Engineer: A tryptophan on a strand, with small nonpolar helix residues nearby, marks this site on a toxin-activating lysine-acyltransferase from Methylobacterium. The binder is a nanobody, and both chains are numbered sequentially.

Target: MIETMADAAISSDLKLVQLPDANTAVGLAVRFMSGRTAYAELPFGSWSSAICNQVGRGHYAFVTDNTDKVVGYAGWAMTPEAKAEAWADQGVELSDAECREGDCLIMNTWIADTPAVHRFLVDAVRAGARDKKTIYFRRVYDDGRRRVVRIAVNEFVTGHLERNVEAALSAATQDAPLYNH

Starting nanobody: EVQLVESGGGLVQPGGSLRLSCAASGFYGLINVIAWFRQAPGKEREGVSGINTGDGSTYYADSVKGRFTISSDNAKNTVYLQMNSLRPEDTAVYYCARALVLSRNPLIIENYGYWGKGTLVTVSS

Folding the sequences together gives this model.
């Protein structure tokens, strides 16, 4: 694995950012996403509602570069394991109220403009989710099929699980949005 | 809603100790930095110490290194500042703050968007 160049870029230029005003954050996220092919052809009400919920819960972060340009976005939900598994196994949709807290992390939205931004977000999730039981991602394939990837946080093995997380997140972030969580 | 409530301030003699608490609620995410800032009379508010409660990293201003210790109890959503060997120049209103920006230096005041109302610490004979 060639990590040296990516590590230097992550350490020198990128920041995780929230905004003090939720409406401003929603506007910025919509502006960031609406020009992307994966979002431009989807029902606006569906993905923008998910963004509104993520921002309203504080379950989001922008990634900005050293010029304060937005180069990434992550949005998530927090749920008890039973609800996360119902969502993952049975496709049960979760209300905003059901996404407010719990020991499982569902990464609903993940946009990274470069591999360096992607790795920065992976590192942020590893640090910020250390007290969680399981992290869930939903991979969407070109043919529309969906698949949930589960990563057990308390069983991380250096290198191997890290690569599995990166692979799962890369598959989830092929500009395929996750809905309403 | 993000709320920050400081407690533990008071009057103490030079050389004494105090423990400040910051009860933080309403936020669980990837930007998990809480910091203490202080403002002495007639001076600008300055960074004292910060902690990333996600990975446990801690940061200290040079003026307090070795005397102050920051820690967190994530189960209680509380951050503590243990202040030992207090000096008259430590007299200030101490504010707990929550970051909106995660960057390499956590004591940059402009990165903080949520502030407590402060607790007064007086170090005097």
């Amino acid at each position: 694995m060639i990590e040296t160049m990516a590590d230097a870029a992550i350490s020198s230029d990128l920041k995780l950012v929230q905004l003090p005003d939720a409406n401003t954050a929603v506007g910025l996220a919509v502006r960031f996403m609406s020009g992307r092919t994966a979002y431009a052809e989807l029902p606006f009400g569906s993905w923008s509602s998910a963004i509104c919920n993520q921002v309203g819960r504080g379950h989001y972060a922008f990634v900005t570069d050293n010029t304060d340009k937005v180069v990434g976005y992550a949005g998530w939900a927090m749920t008890p394991e039973a609800k996360a598994e119902a969502w993952a196994d049975q496709g049960v949709e979760l209300s905003d109220a059901e996404c407010r807290e719990g020991d499982c992390l569902i990464m609903n939205t993940w946009i990274a403009d470069t591999p360096a931004v992607h790795r920065f977000l992976v590192d942020a999730v590893r640090a910020g989710a250390r007290d969680k039981k399981t992290i869930y991602f939903r991979r969407v394939y070109d043919d529309g099929r969906r698949r949930v990837v589960r990563i057990a946080v308390n069983e991380f093995v250096t290198g191997h699980l890290e690569r599995n997380v990166e692979a799962a997140l890369s598959a989830a972030t092929q500009d395929a949005p996750l809905y309403n969580h | 809603e993000v709320q920050l409530v400081e407690s533990g301030g008071g009057l103490v003699q030079p050389g004494g100790s105090l423990r400040l608490s910051c009860a933080a609620s309403g936020f669980y995410g990837l930007i998990n930095v809480i910091a203490w800032f202080r403002q002495a009379p007639g001076k600008e508010r300055e960074g004292v110490s910060g902690i990333n409660t996600g990975d446990g990293s801690t940061y200290y201003a040079d003026s307090v290194k070795g005397r102050f210790t920051i820690s967190s109890d994530n189960a209680k959503n509380t951050v503590y500042l243990q202040m030992n060997s207090l000096r008259p120049e430590d007299t200030a209103v101490y504010y707990c703050a929550r970051a909106l920006v995660l960057s390499r230096n956590p004591l940059i005041i402009e990165n903080y968007g949520y502030w407590g109302k402060g607790t007064l610490v007086t170090v005097s004979s």

How does it sit?

Analyst: Its CDR1 loop lies against the target's Trp76, CDR2 reaches target Arg130, and CDR3 pairs with the target strand running from Lys15 to Gln18. All structures and outcomes here are computed predictions about the interface, with nothing measured.

Engineer: Take leucine 30 to phenylalanine and leucine 102 to tryptophan. In CDR1, Leu30 rests on target Trp76, Val125 and Gly128. In CDR3, Leu102 packs against target Leu16, and their backbones hydrogen-bond.

Analyst: The design ranks far worse than the start, which remains the parent sequence. The model cannot place it reliably. Either aromatic ring may be too bulky for its spot.

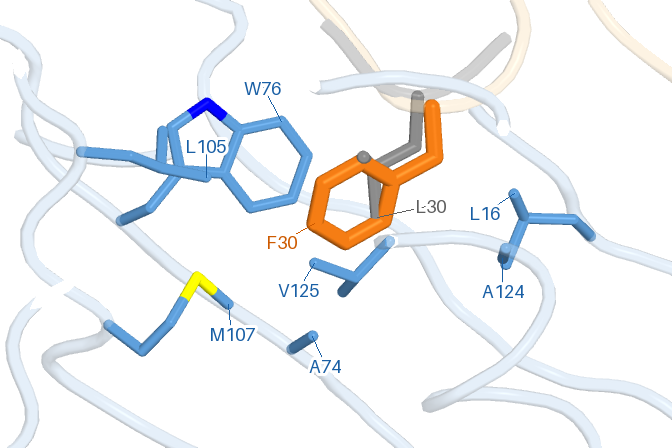
Leucine 30 to phenylalanine near target Leu16, Trp76 and Val125, with the old side chain gray, the new one orange and target residues blue. These views use one predicted model apiece and draw its polar contacts as dashes; the text follows the consensus of the predictions, so the two can differ.

Engineer: What about glycine 54 to asparagine and serine 103 to glycine? Gly54 in CDR2 makes a backbone hydrogen bond to target Arg130, and Ser103 in CDR3 leans on target Lys15.

Analyst: This ranks better and becomes the parent sequence. Asn54 keeps the bond and adds packing on target Ala127 and Gly128, while Gly103 only grazes target Leu14 and Lys15. Covering that exposed stretch of helix may help, though either replacement could be responsible.

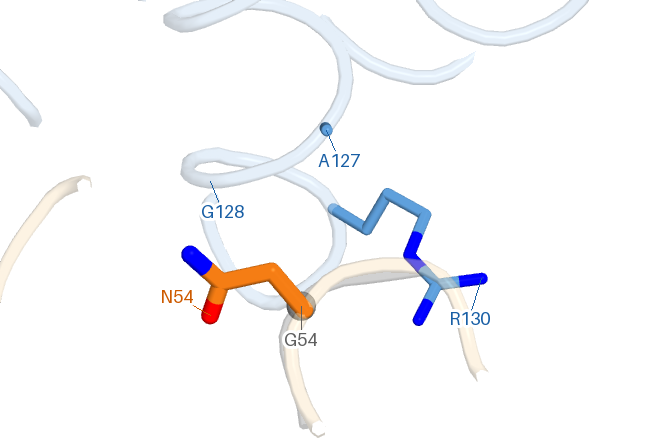
Glycine 54 to asparagine, with target Ala127, Gly128 and Arg130.

Engineer: And threonine 53 to isoleucine with arginine 104 to asparagine? Thr53 brushes target Arg130, while Arg104 packs on target Ser12 and hydrogen-bonds to its backbone.

Analyst: The pair is predicted to be advantageous, and both carry forward. Ile53 still just brushes Arg130, and Asn104 loses the bond, only skimming target Ser12 and Asp13. The contacts don't explain the gain.

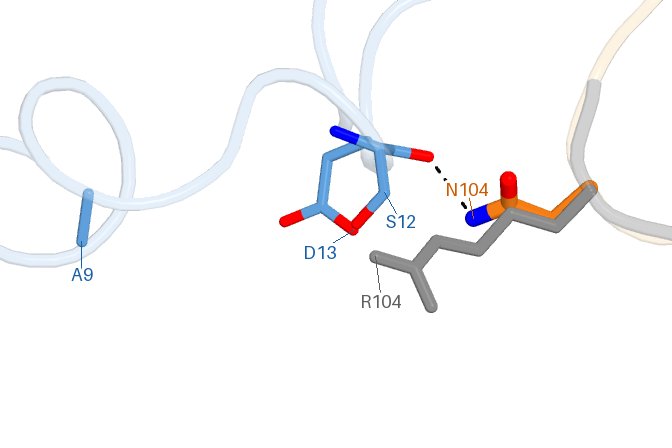
Arginine 104 to asparagine, with target Ala9, Ser12 and Asp13.

Engineer: Consider phenylalanine 27 to leucine, isoleucine 53 to valine and asparagine 54 to aspartate. Phe27 in CDR1 has no lasting partner, Ile53 grazes target Arg130, and Asn54 meets target Ala127, Gly128 and Arg130.

Analyst: That ranks far lower, so the parent sequence stays. Leu27 and Val53 behave like their predecessors, and binder Tyr28 gains packing on target His59. Asp54 keeps Ala127 and the Arg130 bond but loses Gly128. A charge may be costly against this nonpolar patch.

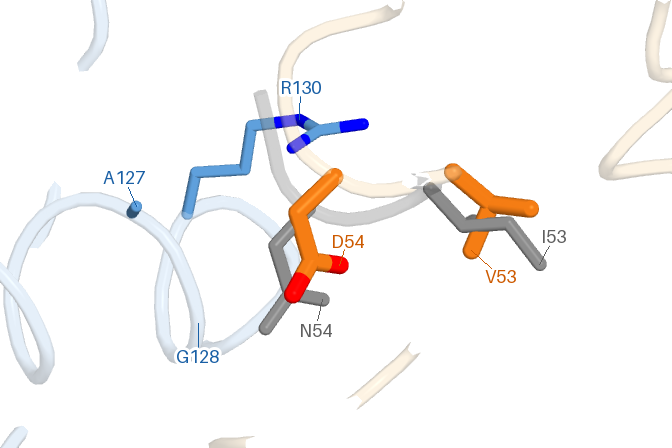
Asparagine 54 to aspartate and isoleucine 53 to valine, with target Ala127, Gly128 and Arg130.

Engineer: How about tyrosine 28 to phenylalanine, proline 106 to phenylalanine and asparagine 111 to aspartate? Tyr28 lightly touches target His59 and Met78, and the two CDR3 residues make no consistent contact.

Analyst: By the model, this design is more likely to bind, and it is the new parent sequence. Phe28 brushes target Trp76, while Phe106 and Asp111 find no steady partner. The contacts say little, so an effect on loop shape is only a guess.

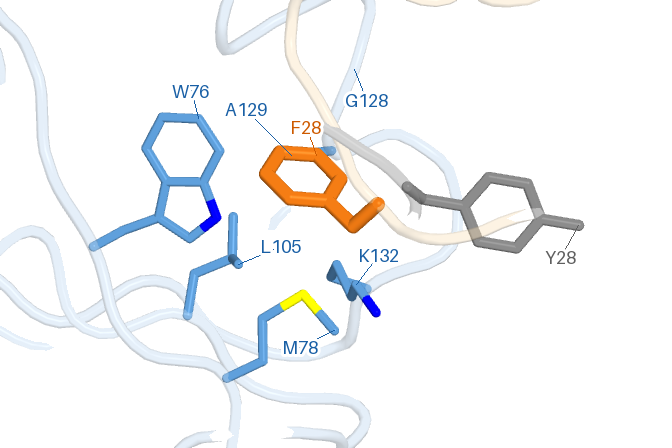
Tyrosine 28 to phenylalanine, with target Trp76, Met78 and Lys132.

Engineer: Next is leucine 30 to isoleucine with asparagine 54 to phenylalanine. Leu30 now sits on target Trp76, Ala124 and Val125, and Asn54 on target Ala127 and Gly128, bonded to Arg130.

Analyst: These are predicted to be severely damaging and are dropped. No dependable binding position emerges. Isoleucine branches closer to the backbone than leucine, and phenylalanine is much larger than asparagine, so either could spoil the fit.

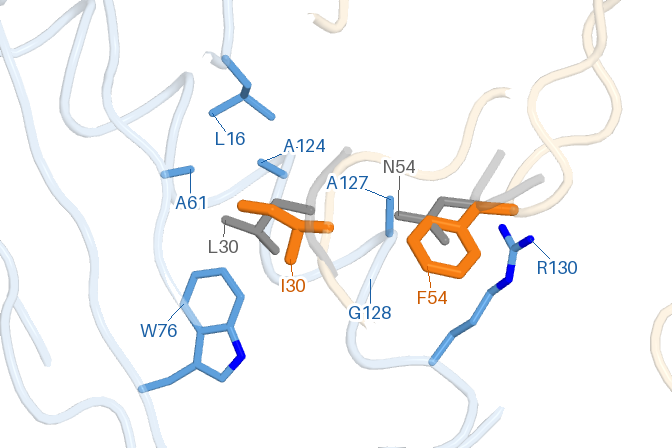
Leucine 30 to isoleucine and asparagine 54 to phenylalanine, with target Trp76, Ala124, Ala127 and Arg130.

Engineer: Suppose CDR2 reverts, with isoleucine 53 to threonine and asparagine 54 to glycine. Ile53 currently has no steady contact, while Asn54 covers target Ala127 and Gly128 and bonds to Arg130.

Analyst: It ranks far worse than the parent sequence. The nanobody shifts, Thr53 has no steady contact either, and Gly54 keeps only the Arg130 bond. The missing side chain may have helped seat the loop on the helix.

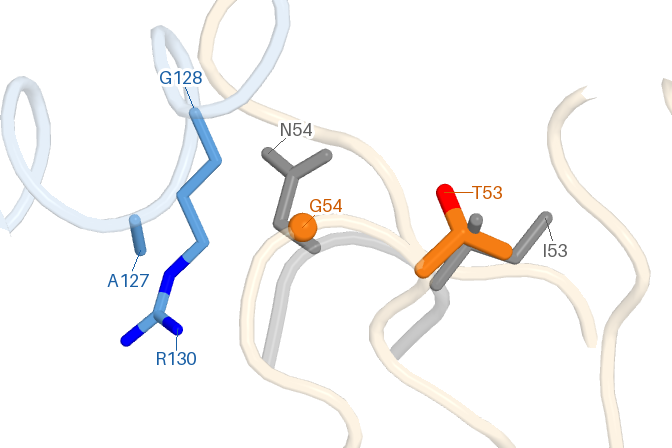
Asparagine 54 to glycine and isoleucine 53 to threonine, with target Ala127, Gly128 and Arg130.

Engineer: What of leucine 30 to isoleucine, leucine 100 to proline and asparagine 104 to glycine? Leu30 lies in the target's Trp76 patch. Leu100 in CDR3 pairs backbones with target Gln18 and packs on Gln18 and Pro20. Asn104 skims target Ile10 and Ser11.

Analyst: The model finds this much less likely to bind, and it is set aside. Its placement is uncertain. Proline lacks a backbone NH and could disrupt the strand pairing, though the other replacements may contribute.

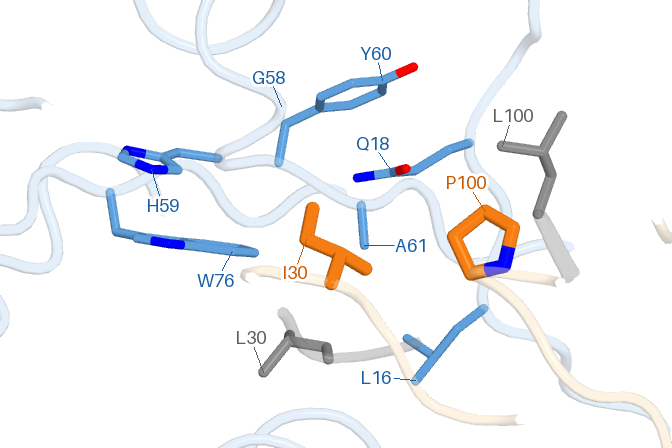
Leucine 30 to isoleucine and leucine 100 to proline, laid onto the earlier design's pose, with target Leu16, Gln18 and Trp76.

Engineer: Then asparagine 54 to glycine, leucine 100 to asparagine and glycine 103 to serine? Asn54 lies on the target helix at Ala127 and Gly128, Leu100 on target Gln18 and Pro20, and Gly103 grazes target Lys15.

Analyst: The parent sequence holds, as this ranks far lower. Gly54 only brushes Ala127 and Arg130, and Ser103 grazes Lys15. Asn100 keeps its pairing and packing with Gln18 and adds a hydrogen bond to that backbone, but loses Pro20. Thinner packing in both loops is a plausible cause.

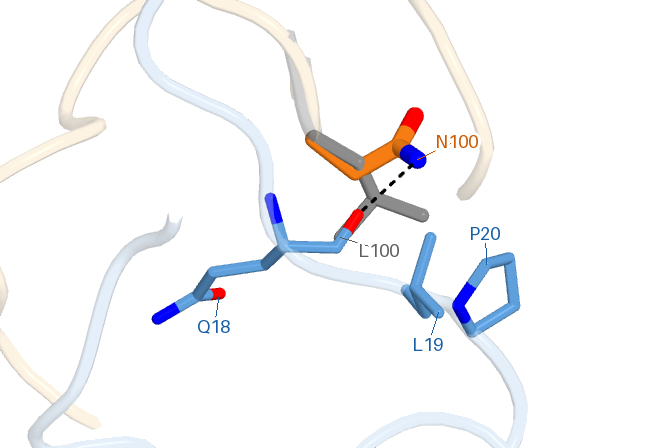
Leucine 100 to asparagine, with target Gln18, Leu19 and Pro20.

Engineer: What if Asn54 stays, with just leucine 100 to asparagine and glycine 103 to serine? Again, Leu100 covers target Gln18 and Pro20, and Gly103 is at the edge of target Lys15.

Analyst: This too ranks far worse than the parent sequence, so the CDR3 pair is enough for a large loss. Ser103 packs on Lys15. Asn100 has the pairing and extra bond with Gln18 but none of leucine's packing. A polar bond probably cannot make up for that nonpolar cover.

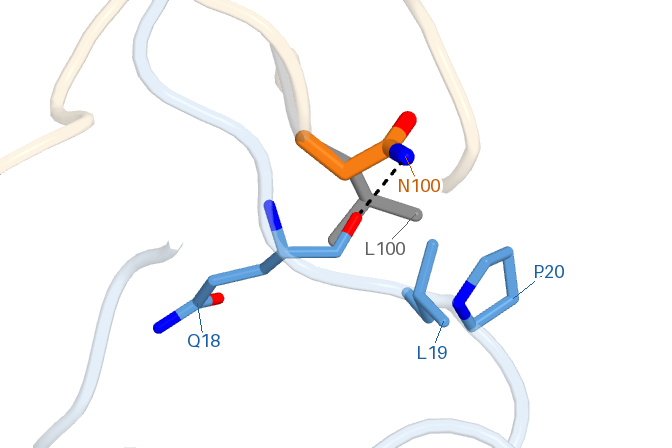
Leucine 100 to asparagine, beside target Gln18, Leu19 and Pro20.

Engineer: Take leucine 30 to isoleucine and isoleucine 53 to alanine. Leu30 contacts target Trp76, Ala124 and Val125, and Ile53 has no regular partner.

Analyst: The combination is predicted to be very damaging and is not kept. Yet Ile30 retains those partners and adds target Leu16 and Ala61, while Ala53 gains a backbone bond to target Arg130. The contacts don't account for the drop, and added contact need not mean better fit.

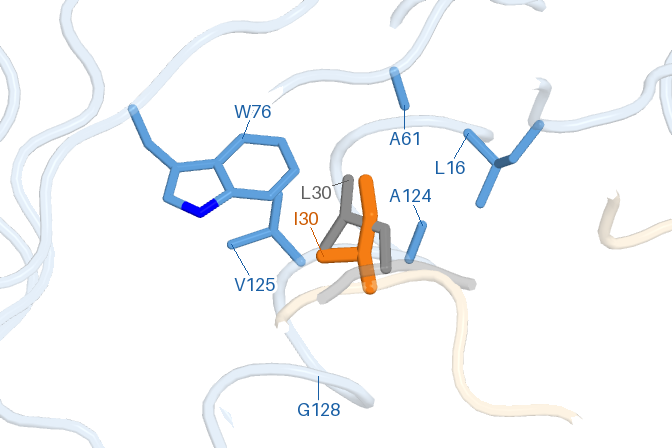
Leucine 30 to isoleucine, with target Leu16, Ala61, Trp76 and Val125.

Engineer: How do asparagine 54 to glycine, alanine 99 to proline and aspartate 111 to asparagine fare? Only Asn54 steadily touches the target, at Ala127, Gly128 and Arg130.

Analyst: They rank far lower, leaving the parent sequence unchanged. Gly54 retains only the Arg130 bond. Pro99 and Asn111 make no steady contact, but binder Leu102 stops packing on target Leu16. Proline may distort CDR3 while CDR2 loses its hold on the helix.

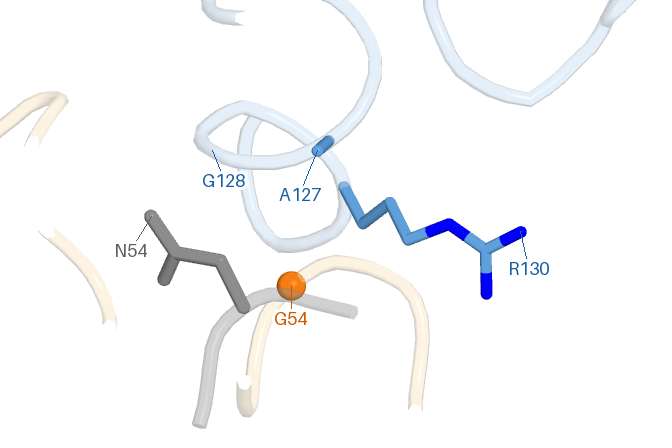
Asparagine 54 to glycine, with target Ala127, Gly128 and Arg130.

Engineer: And leucine 30 to lysine with leucine 102 to tyrosine? Leu30 nestles against target Trp76, Ala124 and Val125, and Leu102 pairs and packs with target Leu16.

Analyst: Binding is much less likely by the model, so neither is adopted. The nanobody docks differently, with Lys30 grazing target Asn154 and Glu155, and Tyr102 pairing and packing with target Arg150. Burying lysine's charge in the original patch is probably unfavorable, and tyrosine may fit poorly too.

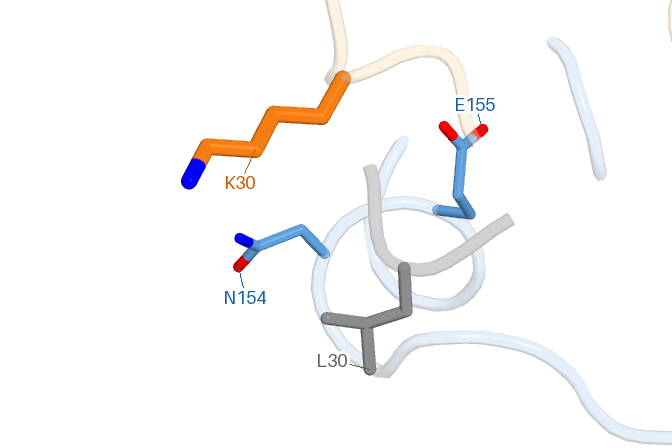
Leucine 30 to lysine, with the old binder laid onto the new pose, near target Asn154 and Glu155.

Engineer: Consider leucine 30 to phenylalanine and isoleucine 31 to methionine. Leu30 occupies the target's Trp76 patch, and its CDR1 neighbor Ile31 lies across target Leu16, Val17 and Gln18.

Analyst: This ranks far worse than the parent sequence. Phe30 keeps target Trp76 and Val125 and reaches Met107 and Gly128, but loses Ala124. Met31 keeps its strand contacts and adds target Ala61. The longer side chains may crowd a snug space.

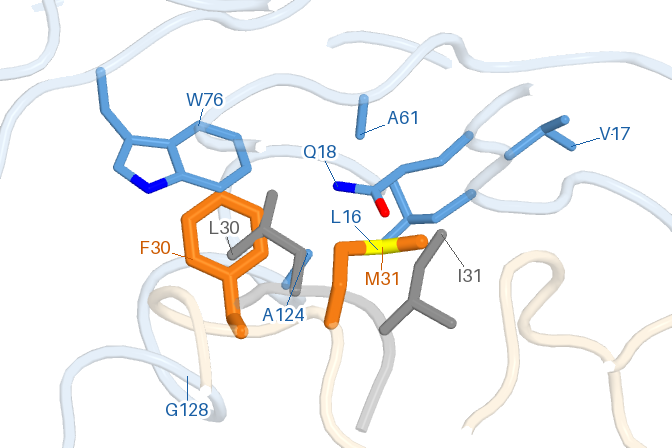
Leucine 30 to phenylalanine and isoleucine 31 to methionine, with target Leu16, Gln18, Ala61 and Trp76.

Engineer: What about leucine 100 to arginine and glycine 103 to leucine? Leu100 engages target Gln18 and Pro20, and Gly103 lightly touches target Lys15.

Analyst: They are predicted to be highly damaging, and the parent sequence stands. The model settles on no clear arrangement. Arginine puts a charge where leucine covers Pro20, and a bulky residue at 103 might strain the loop.

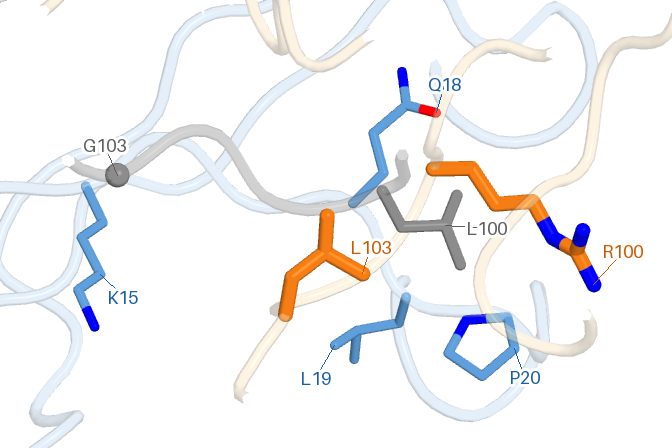
Leucine 100 to arginine and glycine 103 to leucine, with target Lys15, Gln18 and Pro20.

Engineer: And leucine 30 to phenylalanine with isoleucine 53 to tryptophan? Leu30 touches target Trp76, Ala124 and Val125, while Ile53 has no steady partner.

Analyst: The design ranks far lower and is not carried forward. Trp53 gains no steady contact. Phe30 spreads over target Trp76, Leu105, Met107, Val125 and Gly128, again missing Ala124. Since isoleucine and lysine also appear only in poorer designs, leucine's shape and nonpolar character may matter here.

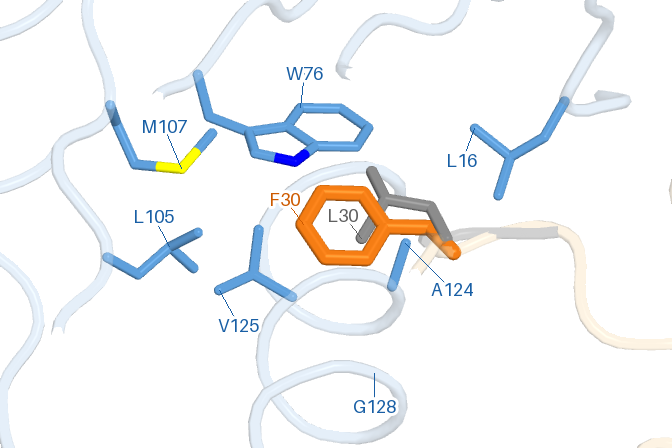
Leucine 30 to phenylalanine, with target Trp76, Leu105, Met107 and Ala124.

Engineer: Which design is best overall?

Analyst: The one carrying Phe28, Ile53, Asn54, Gly103, Asn104, Phe106 and Asp111. It ranks far better than the start, and its predicted interface is confident.

Final nanobody: EVQLVESGGGLVQPGGSLRLSCAASGFFGLINVIAWFRQAPGKEREGVSGININDGSTYYADSVKGRFTISSDNAKNTVYLQMNSLRPEDTAVYYCARALVLGNNFLIIEDYGYWGKGTLVTVSS

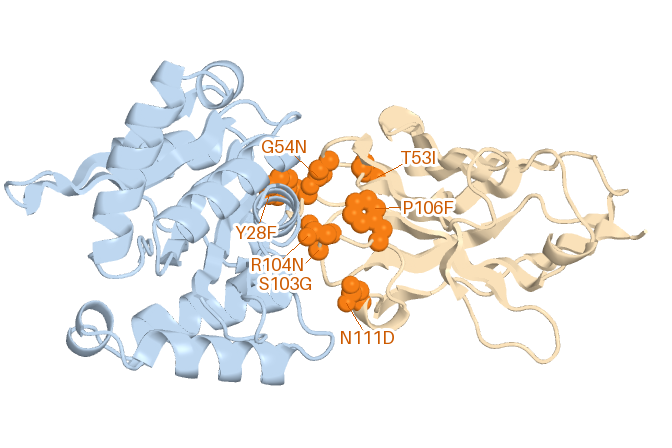
The whole final complex, with the target pale blue, the binder pale orange and side chains that differ from the start as orange spheres.

Engineer: So what does this target want from a binder?

Analyst: The predictions favor compact nonpolar packing around a paired strand. In CDR1, Leu30 fits against target Trp76, Ala124 and Val125, and Ile31 covers target Leu16 to Gln18. In CDR3, Leu100 and Leu102 pair backbones with target Gln18 and Leu16 while packing on those residues and, for Leu100, Pro20. Val101 between them rests on target Lys15 and Val17. In CDR2, a modest neutral side chain, Asn54, covers target Ala127 and Gly128 while its backbone bonds to Arg130.

Every design changes several residues together, so single positions remain inferences. With that caution, the predictions argue against aromatics at binder positions 30 and 102, isoleucine or lysine at 30, polar or charged residues at 100, proline at 99 or 100, and glycine, aspartate or phenylalanine at 54.